Interviewer: The target is a DUF1107 domain-containing protein: MKIFQRYNPLQIAKYVKTLFKGRLYIKDVGAFEFDKGKVMLPRVKDKQHLSVMSEINRQVLRLQAEYN

The starting binder is a nanobody, numbered sequentially along its chain: QVQLQESGGGLVQAGDSLRLSCAASGRTISTYSMGWFRQAPGKEREFVAGIASRDGDTHYADFVKGRFTISRDNVKNTVYLQMNSLKPEDTAVYYCAAVEGDGVIHLLIFVDYWGQGTQVTVSS

Co-folded model of the target and the binder:
């Protein structure tokens, strides 16, 4: 499982689009699953996880427009 | 750290086959998704093929059309690209890439390690 020591939503979005499916962990935030090049709805629906998912997926959409 | 060394490139005729190898050192690639990319002069580097770290899932660029096969040997710490029915438009420098994770590389955006590249030239 890939571990990001720092929260960088653009870098993480690039990773998620590159590998398309898998799991990742963000230090001080927690674990996320991604599929089809985007972060999936977390099993634990706390505000931090939902906010981080939304931010990463916003960057995924931005990248999709640049690299489609 | 992982170091990647490509080999097997050369000059061939259209219709020929060629097998590229990517030997990894420093660490085992068993937890890495591996991929091949290529870059022709004056063009951007583009995705060719990817293979997952564990389950052997593969993904190919549309232009491959069944001509190339990616494979890996985790015991030998090596990734291969079997290229069949080569065309002049396949002429490029071919690069091996590694990304830590259990997915399959689809795009050239995030790469942990690159190899130095090996030249493939296909004459008509």
């Amino acid at each position: 499982m890939k571990i990001f020591q720092r929260y960088n939503p653009l870098q993480i979005a690039k990773y998620v689009k590159t590998l398309f499916k898998g799991r990742l962990y963000i230090k001080d935030v927690g674990a996320f699953e991604f599929d089809k090049g985007k972060v999936m709805l977390p099993r634990v629906k706390d505000k931090q996880h939902l906010s981080v998912m939304s931010e990463i997926n916003r960057q995924v959409l931005r990248l999709q427009a640049e690299y489609n | 750290q992982v170091q990647l060394q490509e080999s097997g490139g050369g000059l061939v005729q259209a219709g020929d086959s060629l097998r590229l190898s990517c030997a990894a050192s420093g660490r085992t690639i068993s937890t890495y998704s591996m991929g091949w990319f290529r870059q022709a002069p004056g063009k951007e580097r583009e995705f060719v093929a990817g293979i997952a770290s564990r389950d052997g899932d593969t993904h190919y660029a549309d232009f491959v059309k069944g001509r190339f096969t990616i494979s890996r040997d985790n015991v030998k710490n090596t990734v291969y690209l079997q290229m069949n029915s080569l065309k002049p438009e396949d002429t490029a420098v071919y690069y091996c890439a590694a990304v830590e994770g259990d997915g399959v590389i689809h795009l050239l955006i995030f790469v942990d390690y690159w190899g130095q590249g090996t030249q493939v030239t296909v004459s008509s």

Designer: Nothing is measured in a lab, so every structure and every outcome comes from a computer prediction.

Interviewer: What happens with V99T+I109T?

Designer: It underperforms the start in silico. Both swaps lie in CDR3, where Val99 rests against the target's Tyr15 and Leu19, and Ile109 against its Lys14, Lys17 and Tyr67. With threonines, the model finds no reliable binding position. Adding hydroxyls may weaken these nonpolar contacts, though either swap could be responsible.

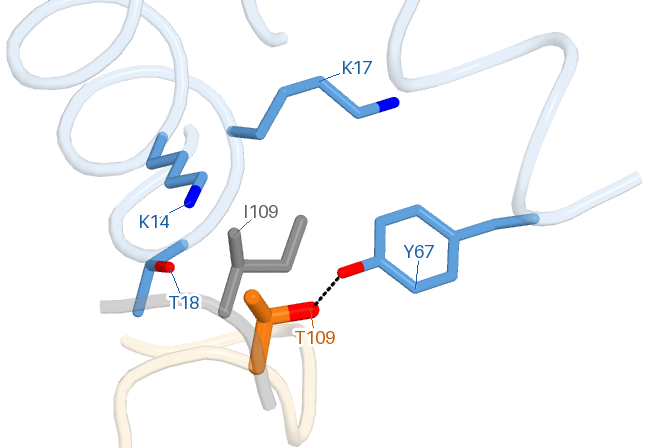
I109T near the target's Lys14, Lys17, Thr18 and Tyr67, with the old side chain gray, the new one orange and target residues blue. The close-ups each come from a single predicted structure, whose polar contacts are dashed; the text follows the consensus of the predictions, so the two can differ.

Interviewer: And T28S+L107H?

Designer: Computed binding goes up sharply, making this the best design so far. Position 28, in CDR1, has no lasting target contact before or after. In CDR3, His107 lies against the target's Lys17, just as leucine does. The contacts don't explain the gain or show which swap supplies it.

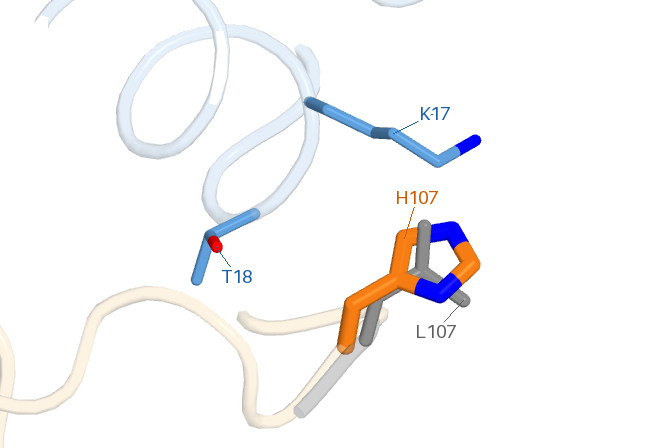
L107H beside the target's Lys17 and Thr18.

Interviewer: What does adding L108S do?

Designer: It brings a predicted gain and is carried forward. Neither leucine nor serine at this CDR3 position holds a contact with the target. A small polar residue may suit a spot with no partner to bury it, but that is only an inference.

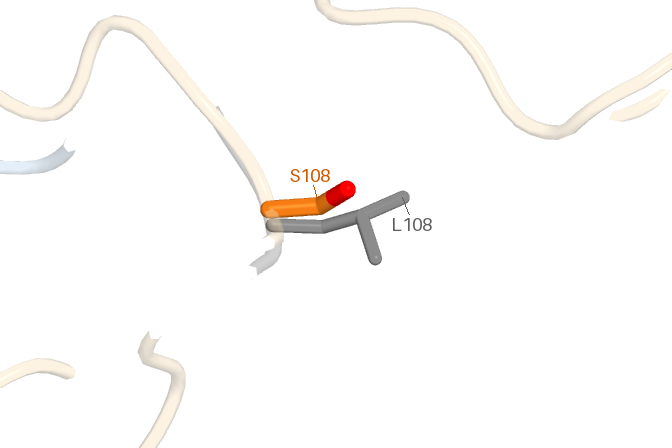
L108S, with no target residue close enough to draw.

Interviewer: How does V99W+I109H compare?

Designer: It is expected to be a much weaker binder than the best design so far. The packing of Val99 on the target's Tyr15 and Leu19, and of Ile109 on its lysines and Tyr67, gives way to an uncertain placement. Tryptophan may be too bulky, or histidine too polar.

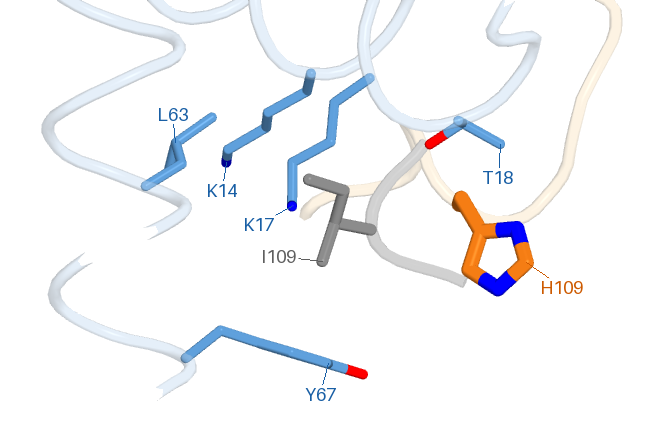
I109H among the target's Lys14, Lys17, Thr18 and Tyr67.

Interviewer: What about H106N alone?

Designer: That is a large predicted loss. Like histidine, Asn106 in CDR3 makes a backbone-to-backbone hydrogen bond with the target's Thr18 and touches its Phe20. Elsewhere, the target's Arg23 gains a salt bridge and a backbone hydrogen bond with the binder's Asp102, but also sits near the like-charged Arg54 of CDR2. The histidine ring may fit Phe20 better than an amide does.

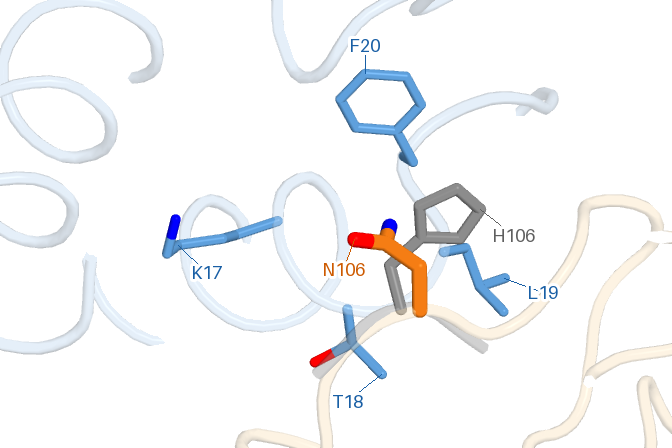
H106N near the target's Thr18, Leu19 and Phe20.

Interviewer: How does S33E fare?

Designer: The design is far less likely to bind, by the model. Ser33 in CDR1 only grazes the target's Leu19, and with glutamate no dependable complex emerges. A longer, charged side chain is plausibly a poor neighbor for that leucine.

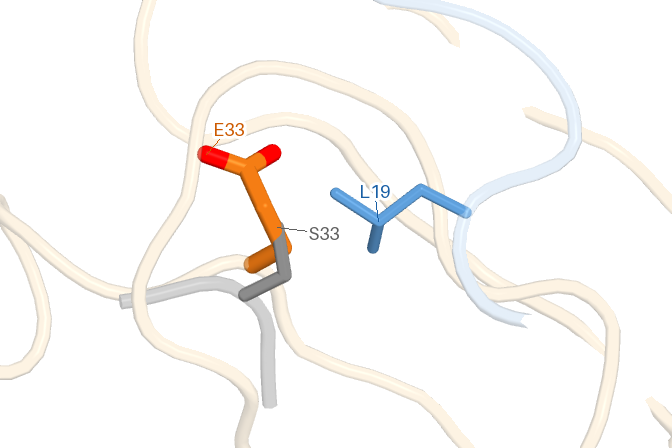
S33E beside the target's Leu19.

Interviewer: And G103Y?

Designer: Computed binding drops steeply. Gly103 in CDR3 brushes the target's Leu19 and Lys21, while the tyrosine version cannot be placed with confidence. Glycine takes little room and allows unusual backbone angles, and the loop may need either property.

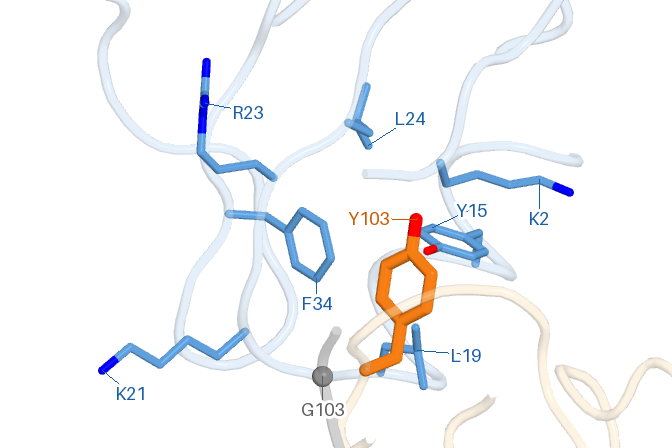
G103Y laid onto the earlier design's pose, near the target's Tyr15, Leu19, Lys21 and Arg23.

Interviewer: What comes of D102L+I109S?

Designer: It underperforms badly in silico. In CDR3, position 102 trades faint contact with the target's Met1 and Leu19 for faint contact with its Lys21. Ser109 keeps the target's Lys14 and gains a backbone hydrogen bond to Thr18, but loses Lys17 and Tyr67. The binder's Phe110 also exchanges packing on Thr18 for Lys2. Serine may cover too little surface, although the swap at 102 could contribute.

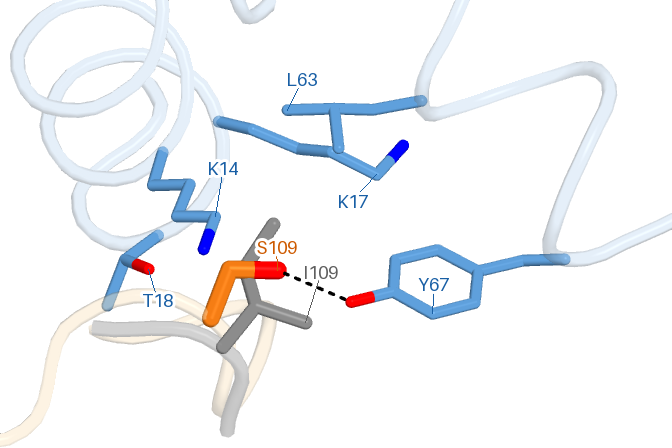
I109S with the target's Lys14, Lys17, Thr18 and Tyr67.

Interviewer: How about G103L+V104L?

Designer: The model makes binding much less likely. Before the swaps, Gly103 skims the target and Val104 pairs its backbone with that of the target's Leu19. Afterward the pose is unreliable. Leucine can make the same backbone bond in principle, so crowding or a changed loop shape is a likelier cause.

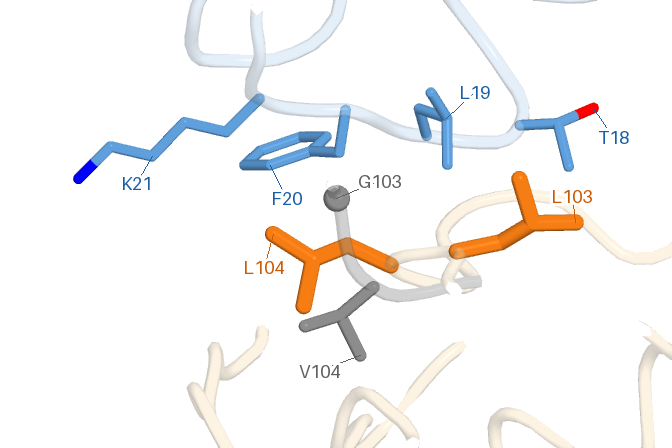
G103L+V104L near the target's Thr18, Leu19, Phe20 and Lys21.

Interviewer: What is the result for E100R+I105R?

Designer: A heavy predicted loss. In CDR3, Glu100 forms a salt bridge with the target's Lys2 and a backbone hydrogen bond to its Tyr15, while Ile105 lightly touches its Thr18 and Leu19. With the arginines, the model settles on no clear arrangement. Added positive charge may be unwelcome on this lysine-rich surface.

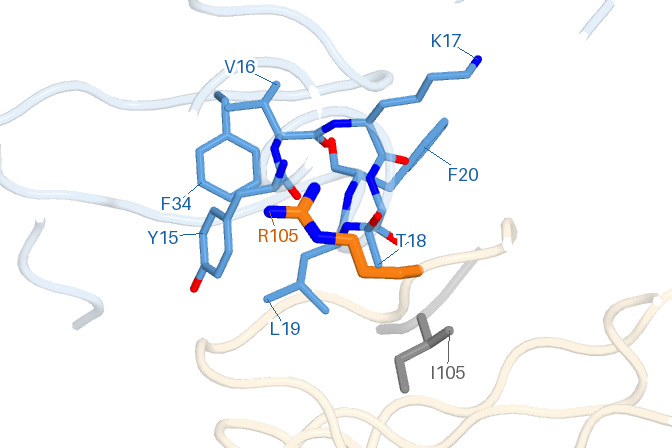
I105R laid onto the earlier design's pose, near the target's Lys17, Thr18, Leu19 and Phe20.

Interviewer: And I109T+F110I?

Designer: This design is expected to bind far more weakly. Phe110 in CDR3 nestles among the target's Phe4, Gln11, Lys14, Tyr15 and Thr18, with a backbone hydrogen bond to Thr18, and Ile109 covers the adjoining patch. The variant has no trustworthy pose. Shrinking both side chains probably strips away too much packing.

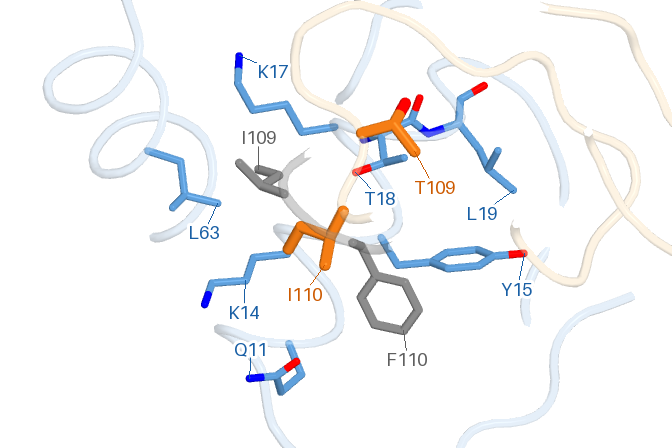
I109T+F110I laid onto the earlier design's pose, by the target's Gln11, Lys14, Tyr15 and Thr18.

Interviewer: What does G101M do?

Designer: Computed binding falls a long way. Gly101 in CDR3 has only glancing contact with the target's Tyr15 and Leu19, and methionine leaves the binder without a convincing position. Light contact from a glycine need not mean there is room for a side chain.

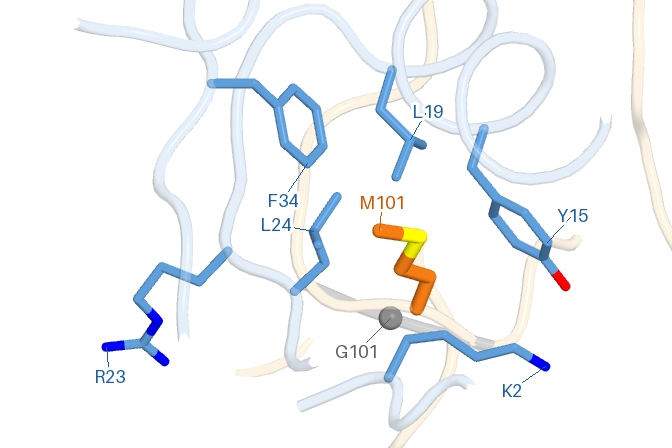
G101M near the target's Lys2, Tyr15, Leu19 and Phe34.

Interviewer: And R54G+G101F?

Designer: It strongly underperforms in silico. Arg54 in CDR2 has no persistent target contact to lose, while phenylalanine puts a ring where Gly101 passes the target's Tyr15 and Leu19. The complex becomes uncertain. That fits the methionine result, though an effect of R54G cannot be excluded.

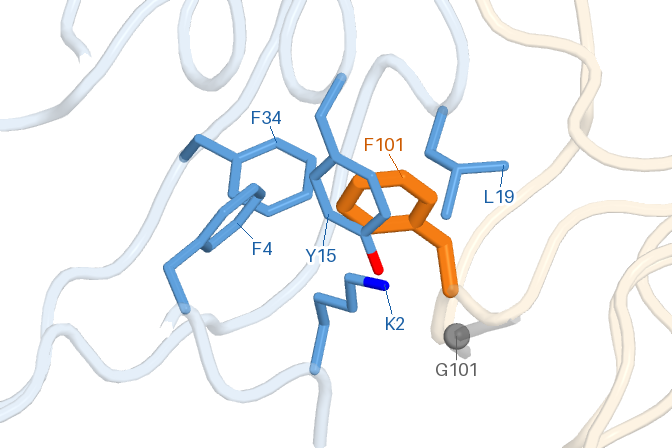
G101F laid onto the earlier design's pose, near the target's Phe4, Tyr15 and Leu19.

Interviewer: Where does H106Q+I109T land?

Designer: Far below the best design so far in computed binding. Gln106 keeps the backbone bond to the target's Thr18 and the contact with its Phe20. Thr109 still meets the target's Lys14 and Tyr67 and adds hydrogen bonds to Thr18 and the Lys14 backbone, but lets go of Lys17. The binder's Phe110 stops packing on Thr18. The new bonds evidently don't make up for replacing the histidine ring, the isoleucine, or both.

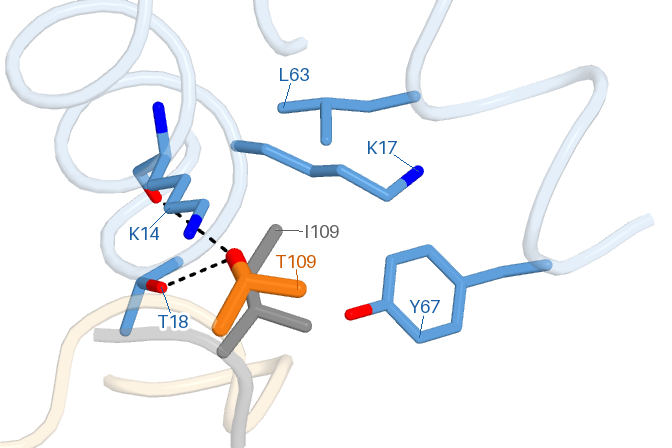
I109T beside the target's Lys14, Lys17, Thr18 and Tyr67.

Interviewer: What about F110E?

Designer: It is expected to be a far weaker binder. Glu110 retains the target's Lys14 and the backbone bond to Thr18, but loses the packing on Phe4, Gln11, Tyr15 and Thr18. The target's Arg23 again bonds with the binder's Asp102 and nears its Arg54. Despite the nearby lysines, this site seems to need a broad nonpolar ring more than a negative charge.

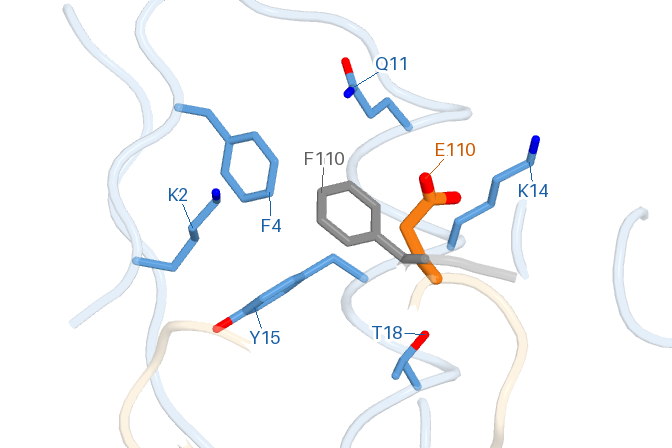
F110E among the target's Phe4, Gln11, Lys14, Tyr15 and Thr18.

Interviewer: How does E100Q+I109F turn out?

Designer: It outperforms the best design so far in silico and takes its place. Gln100 gives up the salt bridge with the target's Lys2 but keeps the backbone bond to Tyr15. Phe109 preserves the packing on the target's Lys14, Lys17 and Tyr67 and adds a backbone bond to Thr18. The ring may cover the lysines' carbon chains and the tyrosine more fully, though neither swap is isolated. The binder's Phe110 gains packing on Lys2 and loses it on Thr18, so that loss alone probably doesn't explain the earlier setbacks.

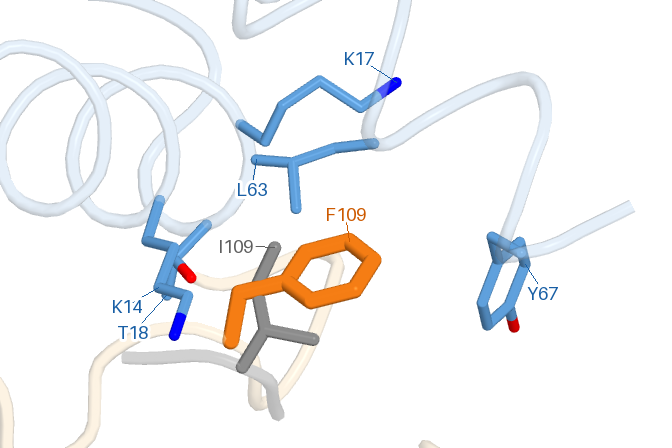
I109F with the target's Lys14, Lys17, Thr18 and Tyr67.

Interviewer: From there, what does S33D+I105T do?

Designer: It gives a large predicted loss. Ser33 and Ile105 both graze the target's Leu19, with Ile105 also near its Thr18, and the variant has no well-defined placement. Aspartate echoes the earlier glutamate in putting charge beside a leucine, while threonine makes that neighborhood more polar still.

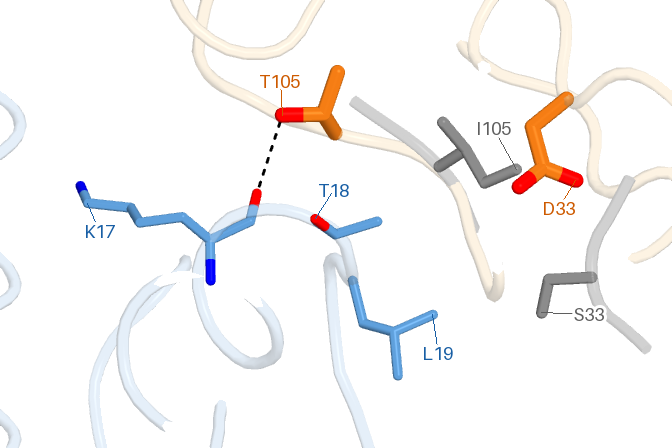
S33D+I105T near the target's Lys17, Thr18 and Leu19.

Interviewer: And S33G+G103N?

Designer: Binding becomes much less likely, by the model. The faint contacts of Ser33 with the target's Leu19, and of Gly103 with its Leu19 and Lys21, give way to a doubtful pose. Asparagine, like tyrosine and leucine, may not fit at 103. Glycine at 33 adds neither bulk nor charge, so serine itself could also matter, perhaps by supporting the binder's loops.

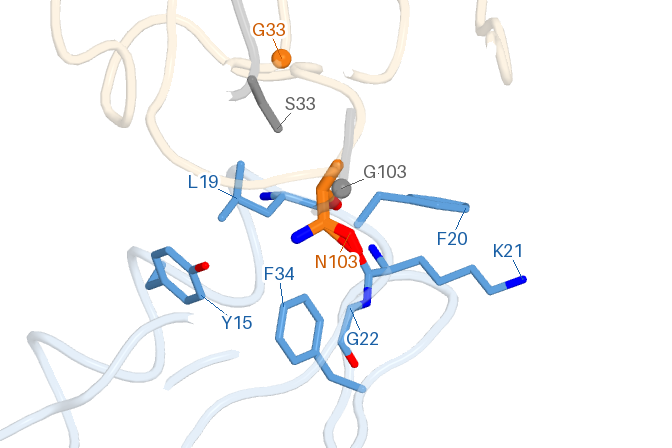
S33G+G103N near the target's Tyr15, Leu19, Phe20 and Lys21.

Interviewer: What happens with D102K+H107Y?

Designer: Computed binding goes down sharply, and the binder shifts on the target. His107 by now lies against the target's Lys17 and Tyr67, whereas Tyr107 holds no stable contact. Asp102 brushes the target's Met1, Leu19 and Lys21, but Lys102 brushes only Leu19. Charge repulsion or a poor fit for the larger ring could each drive the shift.

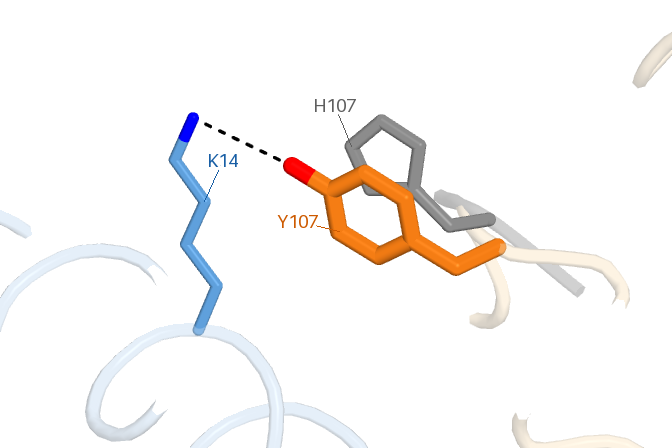
H107Y near the target's Lys14, with the old binder laid onto the new pose.

Interviewer: Which design is best overall?

Designer: The one carrying T28S+E100Q+L107H+L108S+I109F. It has a confidently predicted interface and is expected to be a much stronger binder than the start: QVQLQESGGGLVQAGDSLRLSCAASGRSISTYSMGWFRQAPGKEREFVAGIASRDGDTHYADFVKGRFTISRDNVKNTVYLQMNSLKPEDTAVYYCAAVQGDGVIHHSFFVDYWGQGTQVTVSS

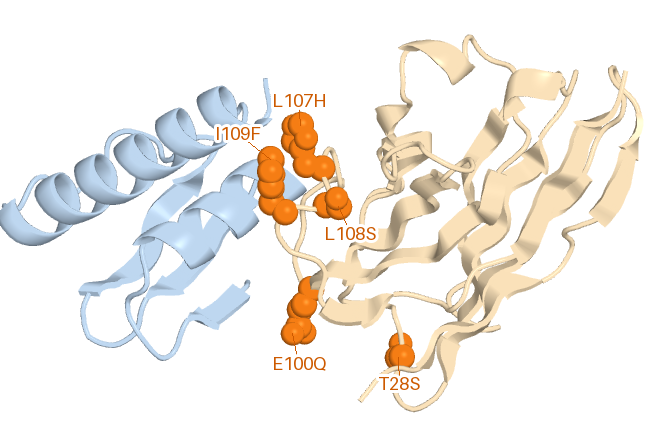
The final complex, with the target pale blue, the binder pale orange and side chains that differ from the start as orange spheres.

Interviewer: What does this target want from a binder?

Designer: The predictions favor a CDR3 laid along the target's helix from Gln11 to Leu19. The binder's Gln100, Val104, His106, Phe109 and Phe110 hold it through backbone hydrogen bonds to the target's Tyr15, Thr18 and Leu19.

For side chains, they favor phenylalanine at 110, reaching the target's Lys2, Phe4, Gln11, Lys14 and Tyr15, and a large nonpolar residue at 109, against its Lys14, Lys17 and Tyr67. Histidine is preferred at 106, on the target's Phe20, and serine at 108, which makes no contact. The best design also has histidine at 107 and a compact, nonpolar valine at 99, though the evidence there comes from paired swaps. The salt bridge from position 100 appears dispensable.

They argue against replacing the binder's Gly101, Gly103 or Ser33, however slight their contacts look. With less certainty, they also disfavor polar residues at 105 and 109 and added positive charge in CDR3. Extra hydrogen bonds or salt bridges do not appear to compensate for lost nonpolar packing.